# Designing an antibody Fv against a Microbacteriaceae excisionase

Target, excisionase from Microbacteriaceae: MTSLHNSQTPTRTWLRYAEAASYLGTSERQLRRLVADKKIGHTKLGLHTLFSPDQLDAYIEARTFTPEQQS

Starting Fv, numbered sequentially along each chain: VH: QVQLVQSGSELKKPGASVKVSCKASGYTFTISRINWVRQAPGQGLEWMGWIYPSSGRTTYAQGFTGRFVFSLDTSVSTAYLQISSLKAEDTAVYYCARTQYYLDDDGDPYAWLNVWGQGTTVTVSS VL: DIQMTQSPSTLSASVGDRVTITCRASQSISSYLAWYQQKPGKAPKLLIYKASTLASGVPSRFSGSGSGTEFTLTISSLQPDDFATYYCQQTFSNPSTFGQGTKLEIK

Predicted structure:
């Protein structure tokens, strides 16, 4: 086992439409639809739309069944 | 090419600790959950839990909430499984695996384990 | 927790046979089911996700069907490369759970 000198905290990674769609396993068209319908968190930088992993994970988690909520 | 490469086999005595590494390449490490799966000799697959590399947040299956610790180092795109106070019953192959998502037409997410590490055999014996 | 029960536990078959493996969930999991193939000493390999969708690079002789609580994996014409252990996995709820496996052996 190699001991690392500094433990790294996750840094914010920004994904464009293509990368974010790949992460979600969907098309850019469907992802653009989710953005247009205000159903997924995103960040605007000028004319560009960017996604953080946290924003994508929040979408997934909001639509994921958990054991203690339903039966 | 997306890959998960695990550290080599370990032979340990009861009471020792082990730390298994799982190095990712070919994708942005912080955007996929890393799962840990145990397979005892001659047995089936058992999901142990996952870690989100984006935040370090973990989820452990029941039965793995004590001596098993998931961690990561994003600077080297590596996830770790640490097992402390090793027991003979911890003898198993330990796999890491990446979650892949798919959104259906309604936007509902499905997940599966599309990329697996080669496995790390941990043997605990006197 | 959702229990996944596979049948049979062991299946003996010959090259060319059509084989069917069944996976049953203790409660409905809709189509949140994946199938994996594992050969001795190797990591599992994804075959099918969303109950019936073939993963990339998987031969078309593999197919999956089912929804709710009953699922099947079918190999239409068994090849020598297909002798392995097969696992189903539900991804409907945490904790995710695997079936106990079905070992497919040469007759």

All structures and binding outcomes here are computed predictions, untested by experiment.

## Heavy-chain CDR-H2 and CDR-H3

Step 1. Heavy-chain Ser55 grazes target Pro10. Does Ser55Phe raise predicted binding?

Result: It doesn't; predicted binding is flat, and the parent sequence stays. Phe55 rests against target Asp54 and heavy-chain Arg33 gains a salt bridge to target Glu61, without net benefit.

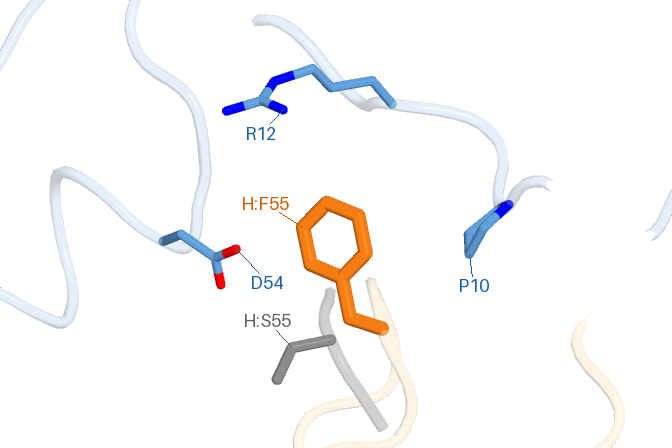
Heavy-chain Ser55Phe, with the old side chain gray, the new one orange, and target Pro10, Arg12 and Asp54 blue. In every panel, a dashed line is a polar contact in that particular model; the text goes by what most predictions agree on, which may be fewer bonds.

Step 2. Heavy-chain Gly56 brushes target Pro10, and light-chain Phe92 contacts target Phe65. Heavy-chain Leu103 nestles against target Leu24, Thr26 and Tyr59, pairing backbones with Leu24 and Gly25. Might heavy-chain Gly56Pro + Leu103Ser + light-chain Phe92Leu bind more poorly?

Result: Yes, far poorer binding is expected. No reliable pose emerges, and no single mutation can be blamed.

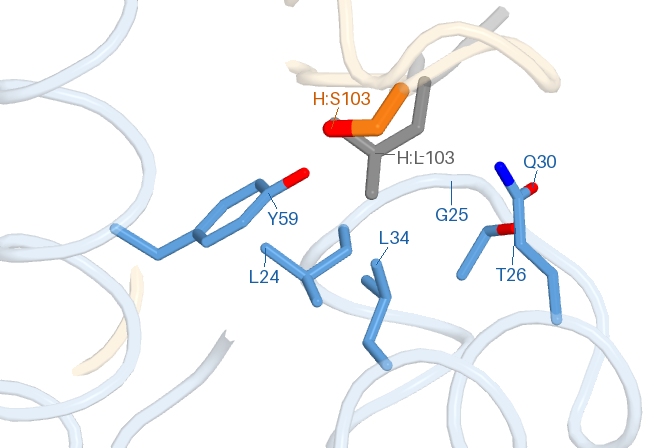
Heavy-chain Leu103Ser overlaid on the parent's pose, near target Leu24, Thr26 and Tyr59.

Step 3. Heavy-chain Leu103 reaches target Tyr59. True or false: Leu103Val alone would favor predicted binding?

Result: False; it is predicted to disfavor binding. Valine keeps target Leu24 and Thr26 but loses Tyr59 and the Gly25 bond, probably because it is shorter and branches nearer the backbone.

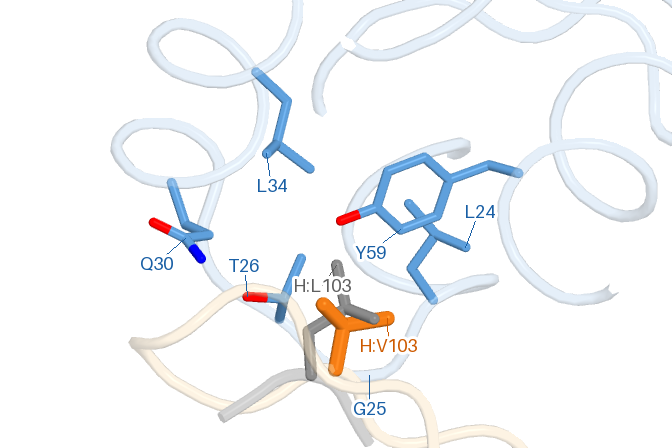
Heavy-chain Leu103Val beside target Leu24, Gly25, Thr26 and Tyr59.

Step 4. Heavy-chain Asp105 skims target Gln30. Would Asp105Tyr tighten or loosen the modelled grip?

Result: Neither, likely, so it is not kept. Tyr105 hydrogen-bonds to target Gln30 through its backbone, suggesting that the side chain matters little.

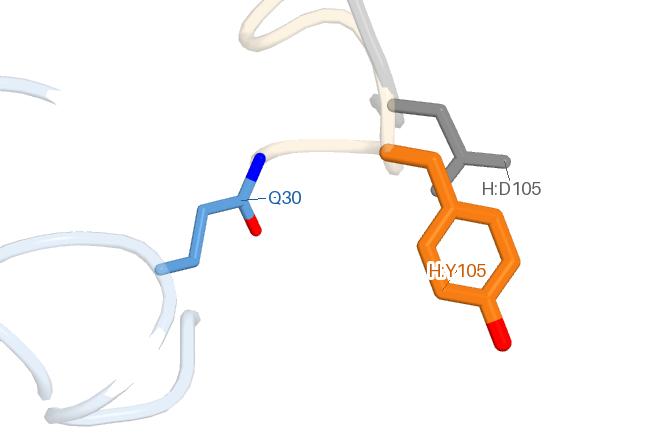
Heavy-chain Asp105Tyr beside target Gln30.

Step 5. Heavy-chain Pro109 sits against target Ile60 and Arg63. Does Pro109Trp weaken the predicted interaction?

Result: Yes, greatly, leaving no dependable pose. Tryptophan may be too bulky against this helix, and the loop may need proline's rigidity.

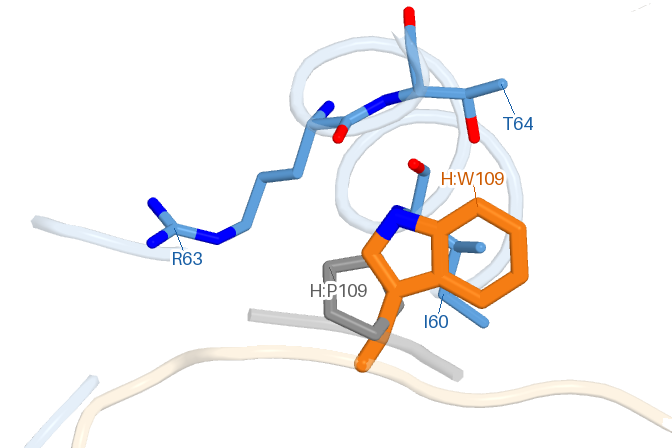
Heavy-chain Pro109Trp beside target Ile60, Arg63 and Thr64.

Step 6. Heavy-chain Gln100 hydrogen-bonds to the backbone of target Ser22. Does Gln100Leu raise predicted binding?

Result: It doesn't; it lowers it. The pose moves and Leu100 finds no lasting contact, plausibly because a hydrocarbon side chain cannot replace the amide's hydrogen bond.

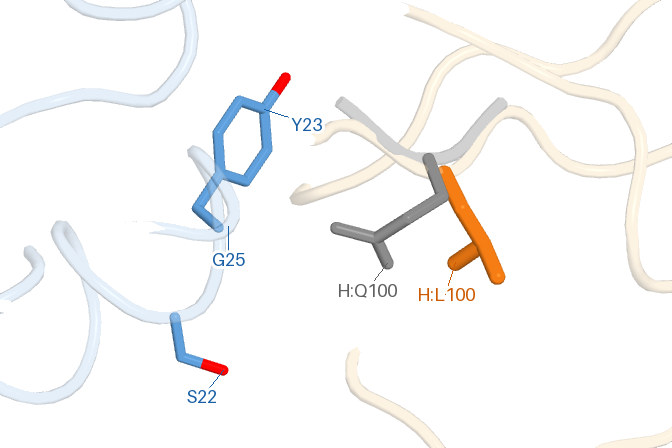
Heavy-chain Gln100Leu near target Ser22, Tyr23 and Gly25.

## Across the heavy-chain loops

Step 7. Heavy-chain Thr28 grazes target Thr13, heavy-chain Leu103 covers target Leu24, Thr26 and Tyr59, and heavy-chain Asp108 forms a salt bridge with target Arg63. Might Thr28Asn + Leu103Ile + Asp108Glu bind more poorly?

Result: Yes, much poorer binding is expected, with no trustworthy pose. The swaps are chemically conservative, so exact shape may matter, though their effects cannot be separated.

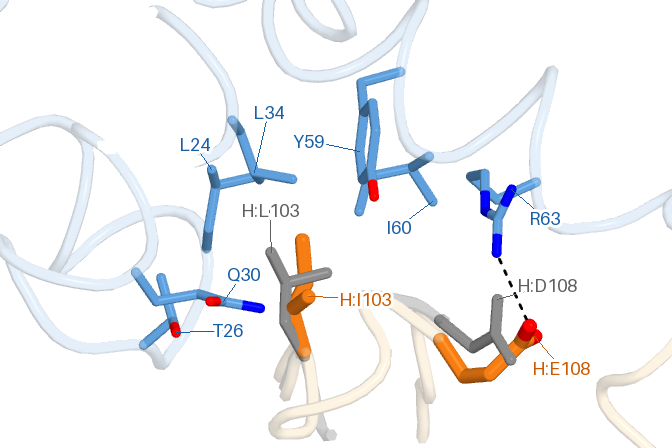
Heavy-chain Leu103Ile + Asp108Glu near target Leu24, Tyr59 and Arg63.

Step 8. Heavy-chain Ile31 touches target Leu15 and Tyr23, while heavy-chain Tyr101 and Leu103 together cover target Tyr23, Leu24, Thr26, Tyr59 and Ile60. True or false: Ile31Phe + Tyr101Leu + Leu103Phe would favor predicted binding?

Result: False; it is predicted to disfavor binding strongly, and the pose is uncertain. Hydrophobic character alone seems insufficient here.

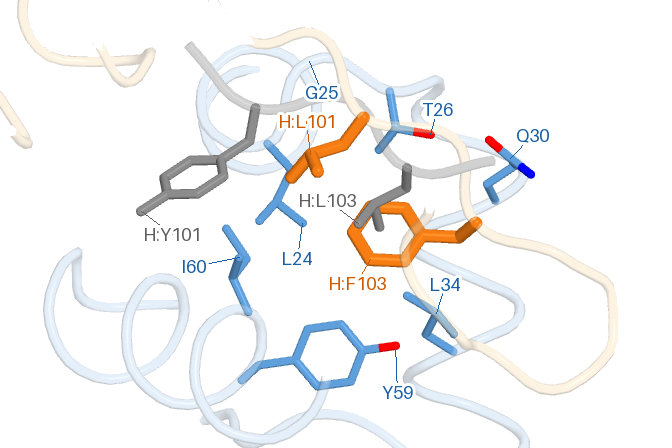
Heavy-chain Tyr101Leu + Leu103Phe near target Leu24, Tyr59 and Ile60.

Step 9. Heavy-chain Ser54 leans on target Pro53. Would Ser54Gly tighten or loosen the modelled grip?

Result: Probably neither, and serine stays. In a shifted pose, Gly54 just brushes target Asp54. Heavy-chain Arg33 gains salt bridges to target Asp57 and Glu61, while heavy-chain Tyr52 moves its hydrogen bond from target Glu61 to the target Pro53 backbone. Gains and losses may cancel.

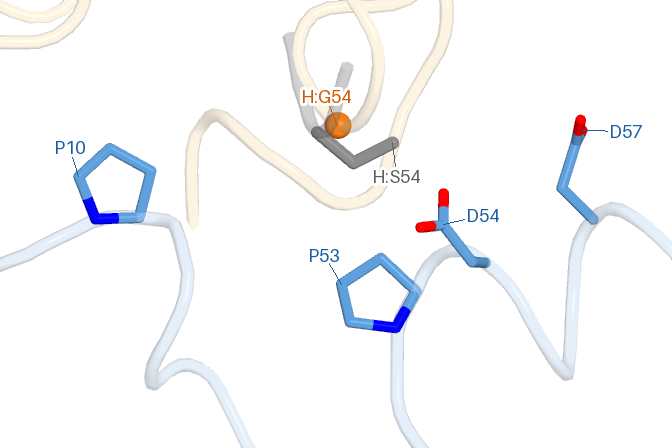
Heavy-chain Ser54Gly near target Pro53, Asp54 and Asp57.

Step 10. Heavy-chain Tyr52 contacts target Asp57 and Glu61, heavy-chain Pro53 skims target Pro10, and heavy-chain Pro109 meets target Ile60 and Arg63. Does Tyr52Met + Pro53Val + Pro109Trp weaken the predicted interaction?

Result: Yes, severely, and no credible pose remains. Pro109Trp is very damaging alone and could explain the loss.

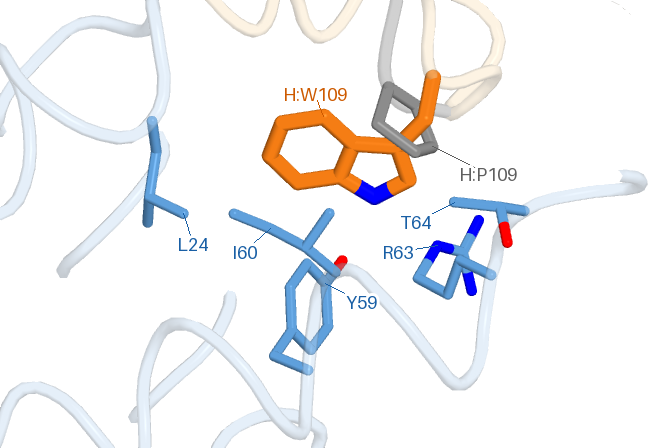
Heavy-chain Pro109Trp near target Tyr59, Ile60 and Arg63.

Step 11. Heavy-chain Ser32 only just reaches target Tyr23. Does Ser32Lys raise predicted binding?

Result: It doesn't; it lowers it. A long, charged side chain may fit poorly, but there is no reliable pose to check.

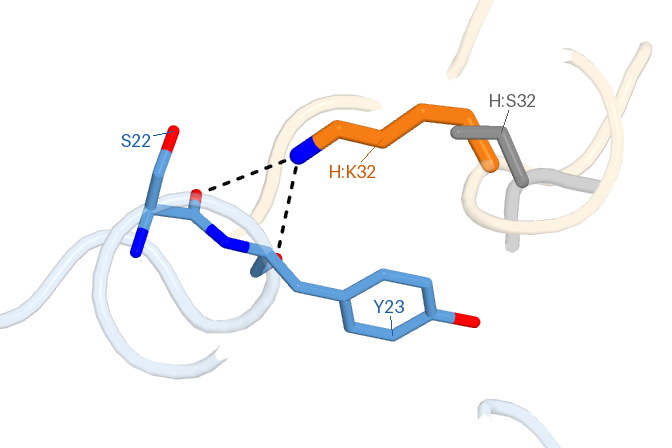
Heavy-chain Ser32Lys near target Ser22 and Tyr23.

Step 12. Heavy-chain Pro53 brushes target Pro10, heavy-chain Arg57 pairs with target Glu61, and heavy-chain Leu103 lies against target Leu24, Thr26 and Tyr59. Might Pro53Asn + Arg57Lys + Leu103Glu bind more poorly?

Result: Yes, far poorer binding is expected, with no settled pose. Putting a charge against the largely nonpolar patch under Leu103 is one possible cause, though it is not isolated.

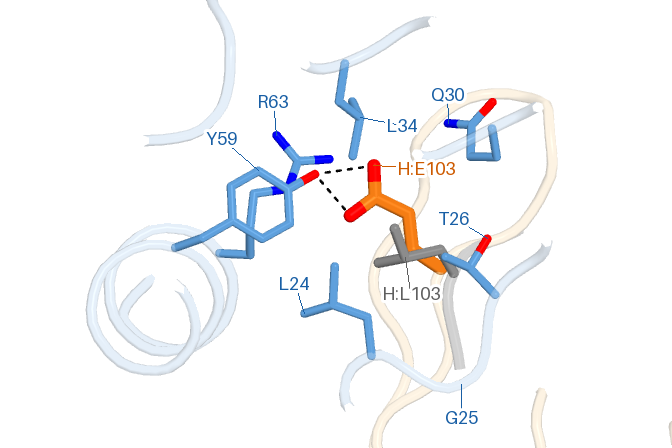
Heavy-chain Leu103Glu near target Leu24, Thr26 and Tyr59.

## Around target Tyr23 and the Asp57–Glu61 helix face

Step 13. Heavy-chain Tyr52 rests on target Asp57 and hydrogen-bonds to Glu61. Heavy-chain Tyr102 grazes target Leu24 and Gly25, and light-chain Asn94 touches target Pro67. True or false: heavy-chain Tyr52Phe + Tyr102His + light-chain Asn94Arg would favor predicted binding?

Result: True, and this variant becomes the parent sequence. Phe52 lies against target Pro53 and Asp57, His102 hydrogen-bonds to the target Gly25 backbone, and Arg94 forms a salt bridge with target Glu61. Heavy-chain Arg33 now pairs with target Asp57 and Glu61, while heavy-chain Arg57 switches from the latter to the former. Better charge pairing along this acidic face may help, but Arg33 makes the same bridges in step 9 without benefit, and no mutation can take sole credit.

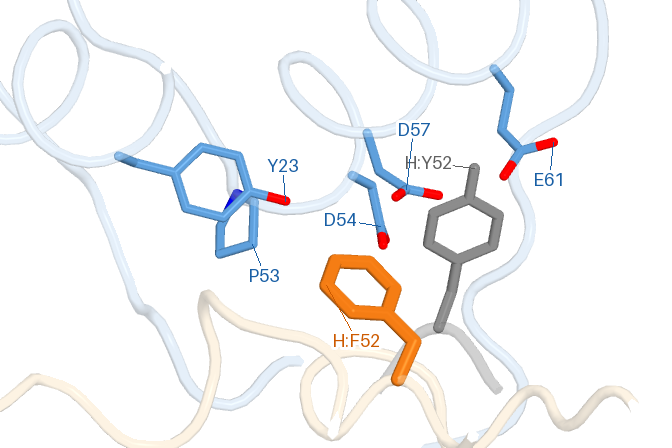
Heavy-chain Tyr52Phe near target Pro53, Asp57 and Glu61.

Step 14. Heavy-chain Tyr101 presses against target Tyr23, Leu24 and Ile60. Would Tyr101Ser tighten or loosen the modelled grip?

Result: Tighten it, and the mutation joins the parent sequence. Ser101 hydrogen-bonds to the target Tyr23 backbone, and the Fv repositions. Heavy-chain Arg33, Trp47 and Trp50 gain contact with target Ile60, Phe65 and Thr64, respectively. CDR-H1 gives up target Leu15 and hydrogen bonds to target Thr13 and Tyr23. Removing the ring may let the Fv settle closer to the end of the helix.

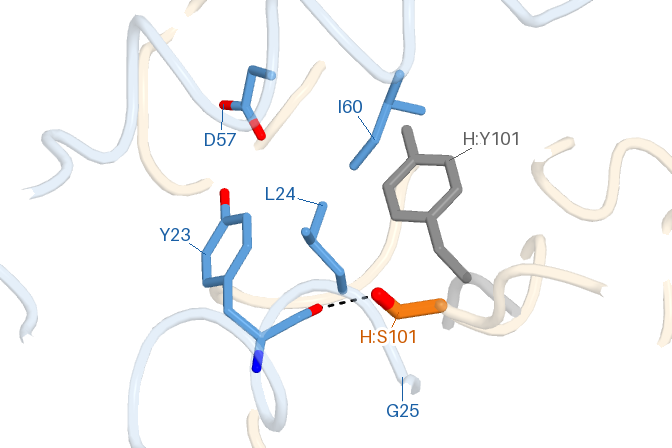
Heavy-chain Tyr101Ser near target Tyr23, Leu24 and Ile60.

Step 15. Heavy-chain Ser101 bonds to the target Tyr23 backbone, while heavy-chain Asn114 and light-chain Pro95 lack stable target contacts. Does heavy-chain Ser101Tyr + Asn114Asp + light-chain Pro95Thr weaken the predicted interaction?

Result: No, it is essentially unaffected, and the parent sequence stays. The pose moves again: Tyr101 regains its old partners and CDR-H1 recovers contacts, while the packing gained in step 14 disappears. Asp114 remains unengaged, and Thr95 skims target Pro67. These two mutations may offset the returning tyrosine, but the contacts do not show how.

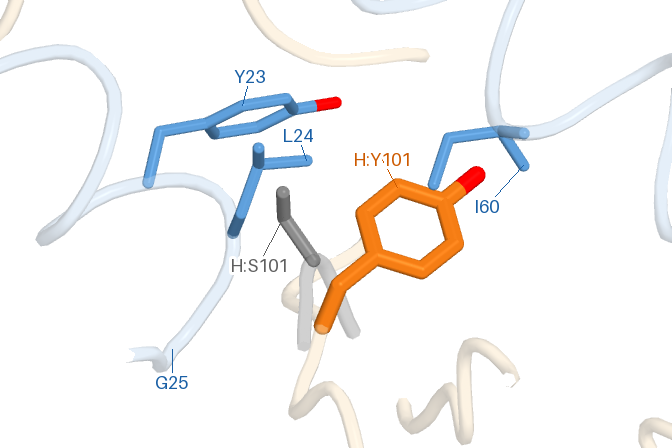
Heavy-chain Ser101Tyr near target Tyr23, Leu24 and Ile60.

Step 16. Heavy-chain Ser54 now touches target Tyr23, the heavy-chain Asp106 backbone bonds to target Arg63, and heavy-chain Tyr110 grazes target Thr64. Does Ser54Glu + Asp106Ile + Tyr110Thr raise predicted binding?

Result: It doesn't; it lowers it sharply, leaving the pose unresolved. Glu54 might repel the target's acidic helix, or the other mutations might distort CDR-H3.

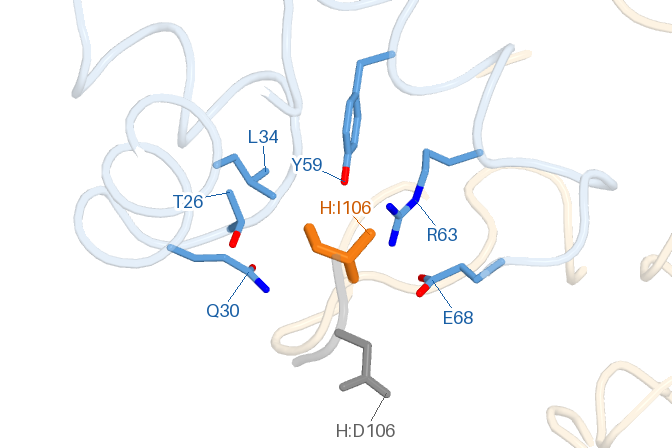
Heavy-chain Asp106Ile overlaid on the parent's pose, near target Gln30, Tyr59 and Arg63.

Step 17. Heavy-chain Ser32 now has no persistent target contact. Might Ser32Asn bind more poorly?

Result: Yes, poorer binding is expected. Asn32 makes no lasting contact either, so the effect seems indirect. Heavy-chain Ile31 and Ser101 lose contacts with target Tyr23, and heavy-chain His102 loses its backbone bond to target Leu24. New hydrogen bonds from heavy-chain Ser54 to target Tyr23 and Asp57 apparently do not compensate.

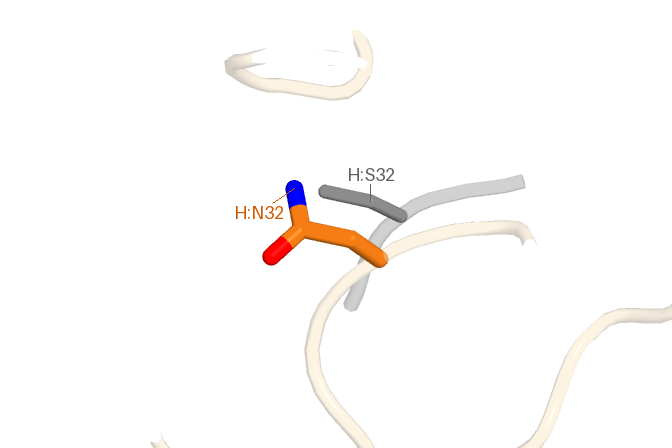
Heavy-chain Ser32Asn, with no target residue near enough to draw.

## The whole interface

The best design carries heavy-chain Tyr52Phe + Tyr101Ser + Tyr102His + light-chain Asn94Arg. It is predicted to bind far better than the start, with moderate confidence in its interface.

Final Fv: VH: QVQLVQSGSELKKPGASVKVSCKASGYTFTISRINWVRQAPGQGLEWMGWIFPSSGRTTYAQGFTGRFVFSLDTSVSTAYLQISSLKAEDTAVYYCARTQSHLDDDGDPYAWLNVWGQGTTVTVSS VL: DIQMTQSPSTLSASVGDRVTITCRASQSISSYLAWYQQKPGKAPKLLIYKASTLASGVPSRFSGSGSGTEFTLTISSLQPDDFATYYCQQTFSRPSTFGQGTKLEIK

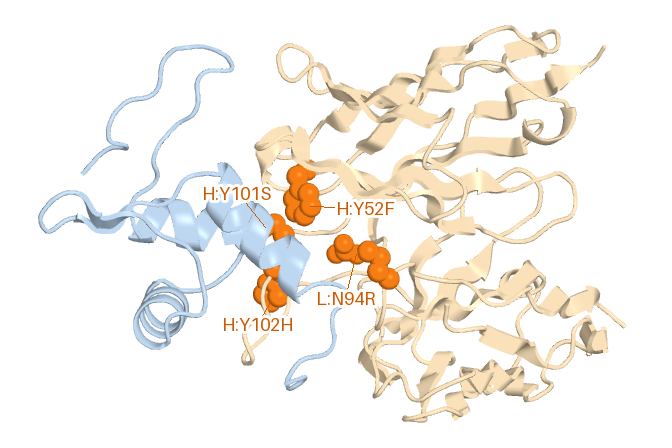
The final complex, with the target pale blue, the Fv pale orange and the mutated side chains as orange spheres.

What does this target want from a binder? The predictions favor a closely fitted CDR-H3. Heavy-chain Leu103 spans target Leu24, Thr26 and Tyr59, compact heavy-chain Pro109 meets target Ile60 and Arg63, and acidic heavy-chain Asp108 pairs with that arginine. The loop's backbone bonds to target Leu24, Gly25, Gln30, Tyr59 and Arg63, so its shape probably matters too. Polar heavy-chain Gln100 is preferred to leucine, and small Ser101 to tyrosine when that is the only change.

Along the target's acidic helix, the favored design offers aromatic heavy-chain Phe52 and basic heavy-chain Arg57, which ends up pairing with target Asp54 and Glu61. Heavy-chain Trp47 and Trp50 gather around target Phe65, as does light-chain Arg94 in the final pose. Heavy-chain Phe52 and His102 and light-chain Arg94 are supported only as a set.

The predictions argue against valine at heavy-chain 103, tryptophan at 109, and lysine or asparagine at 32. Every combination replacing Leu103 also fares badly. Heavy-chain positions 55 and 105 accept aromatic rings without predicted gain, so an added contact is not in itself an improvement.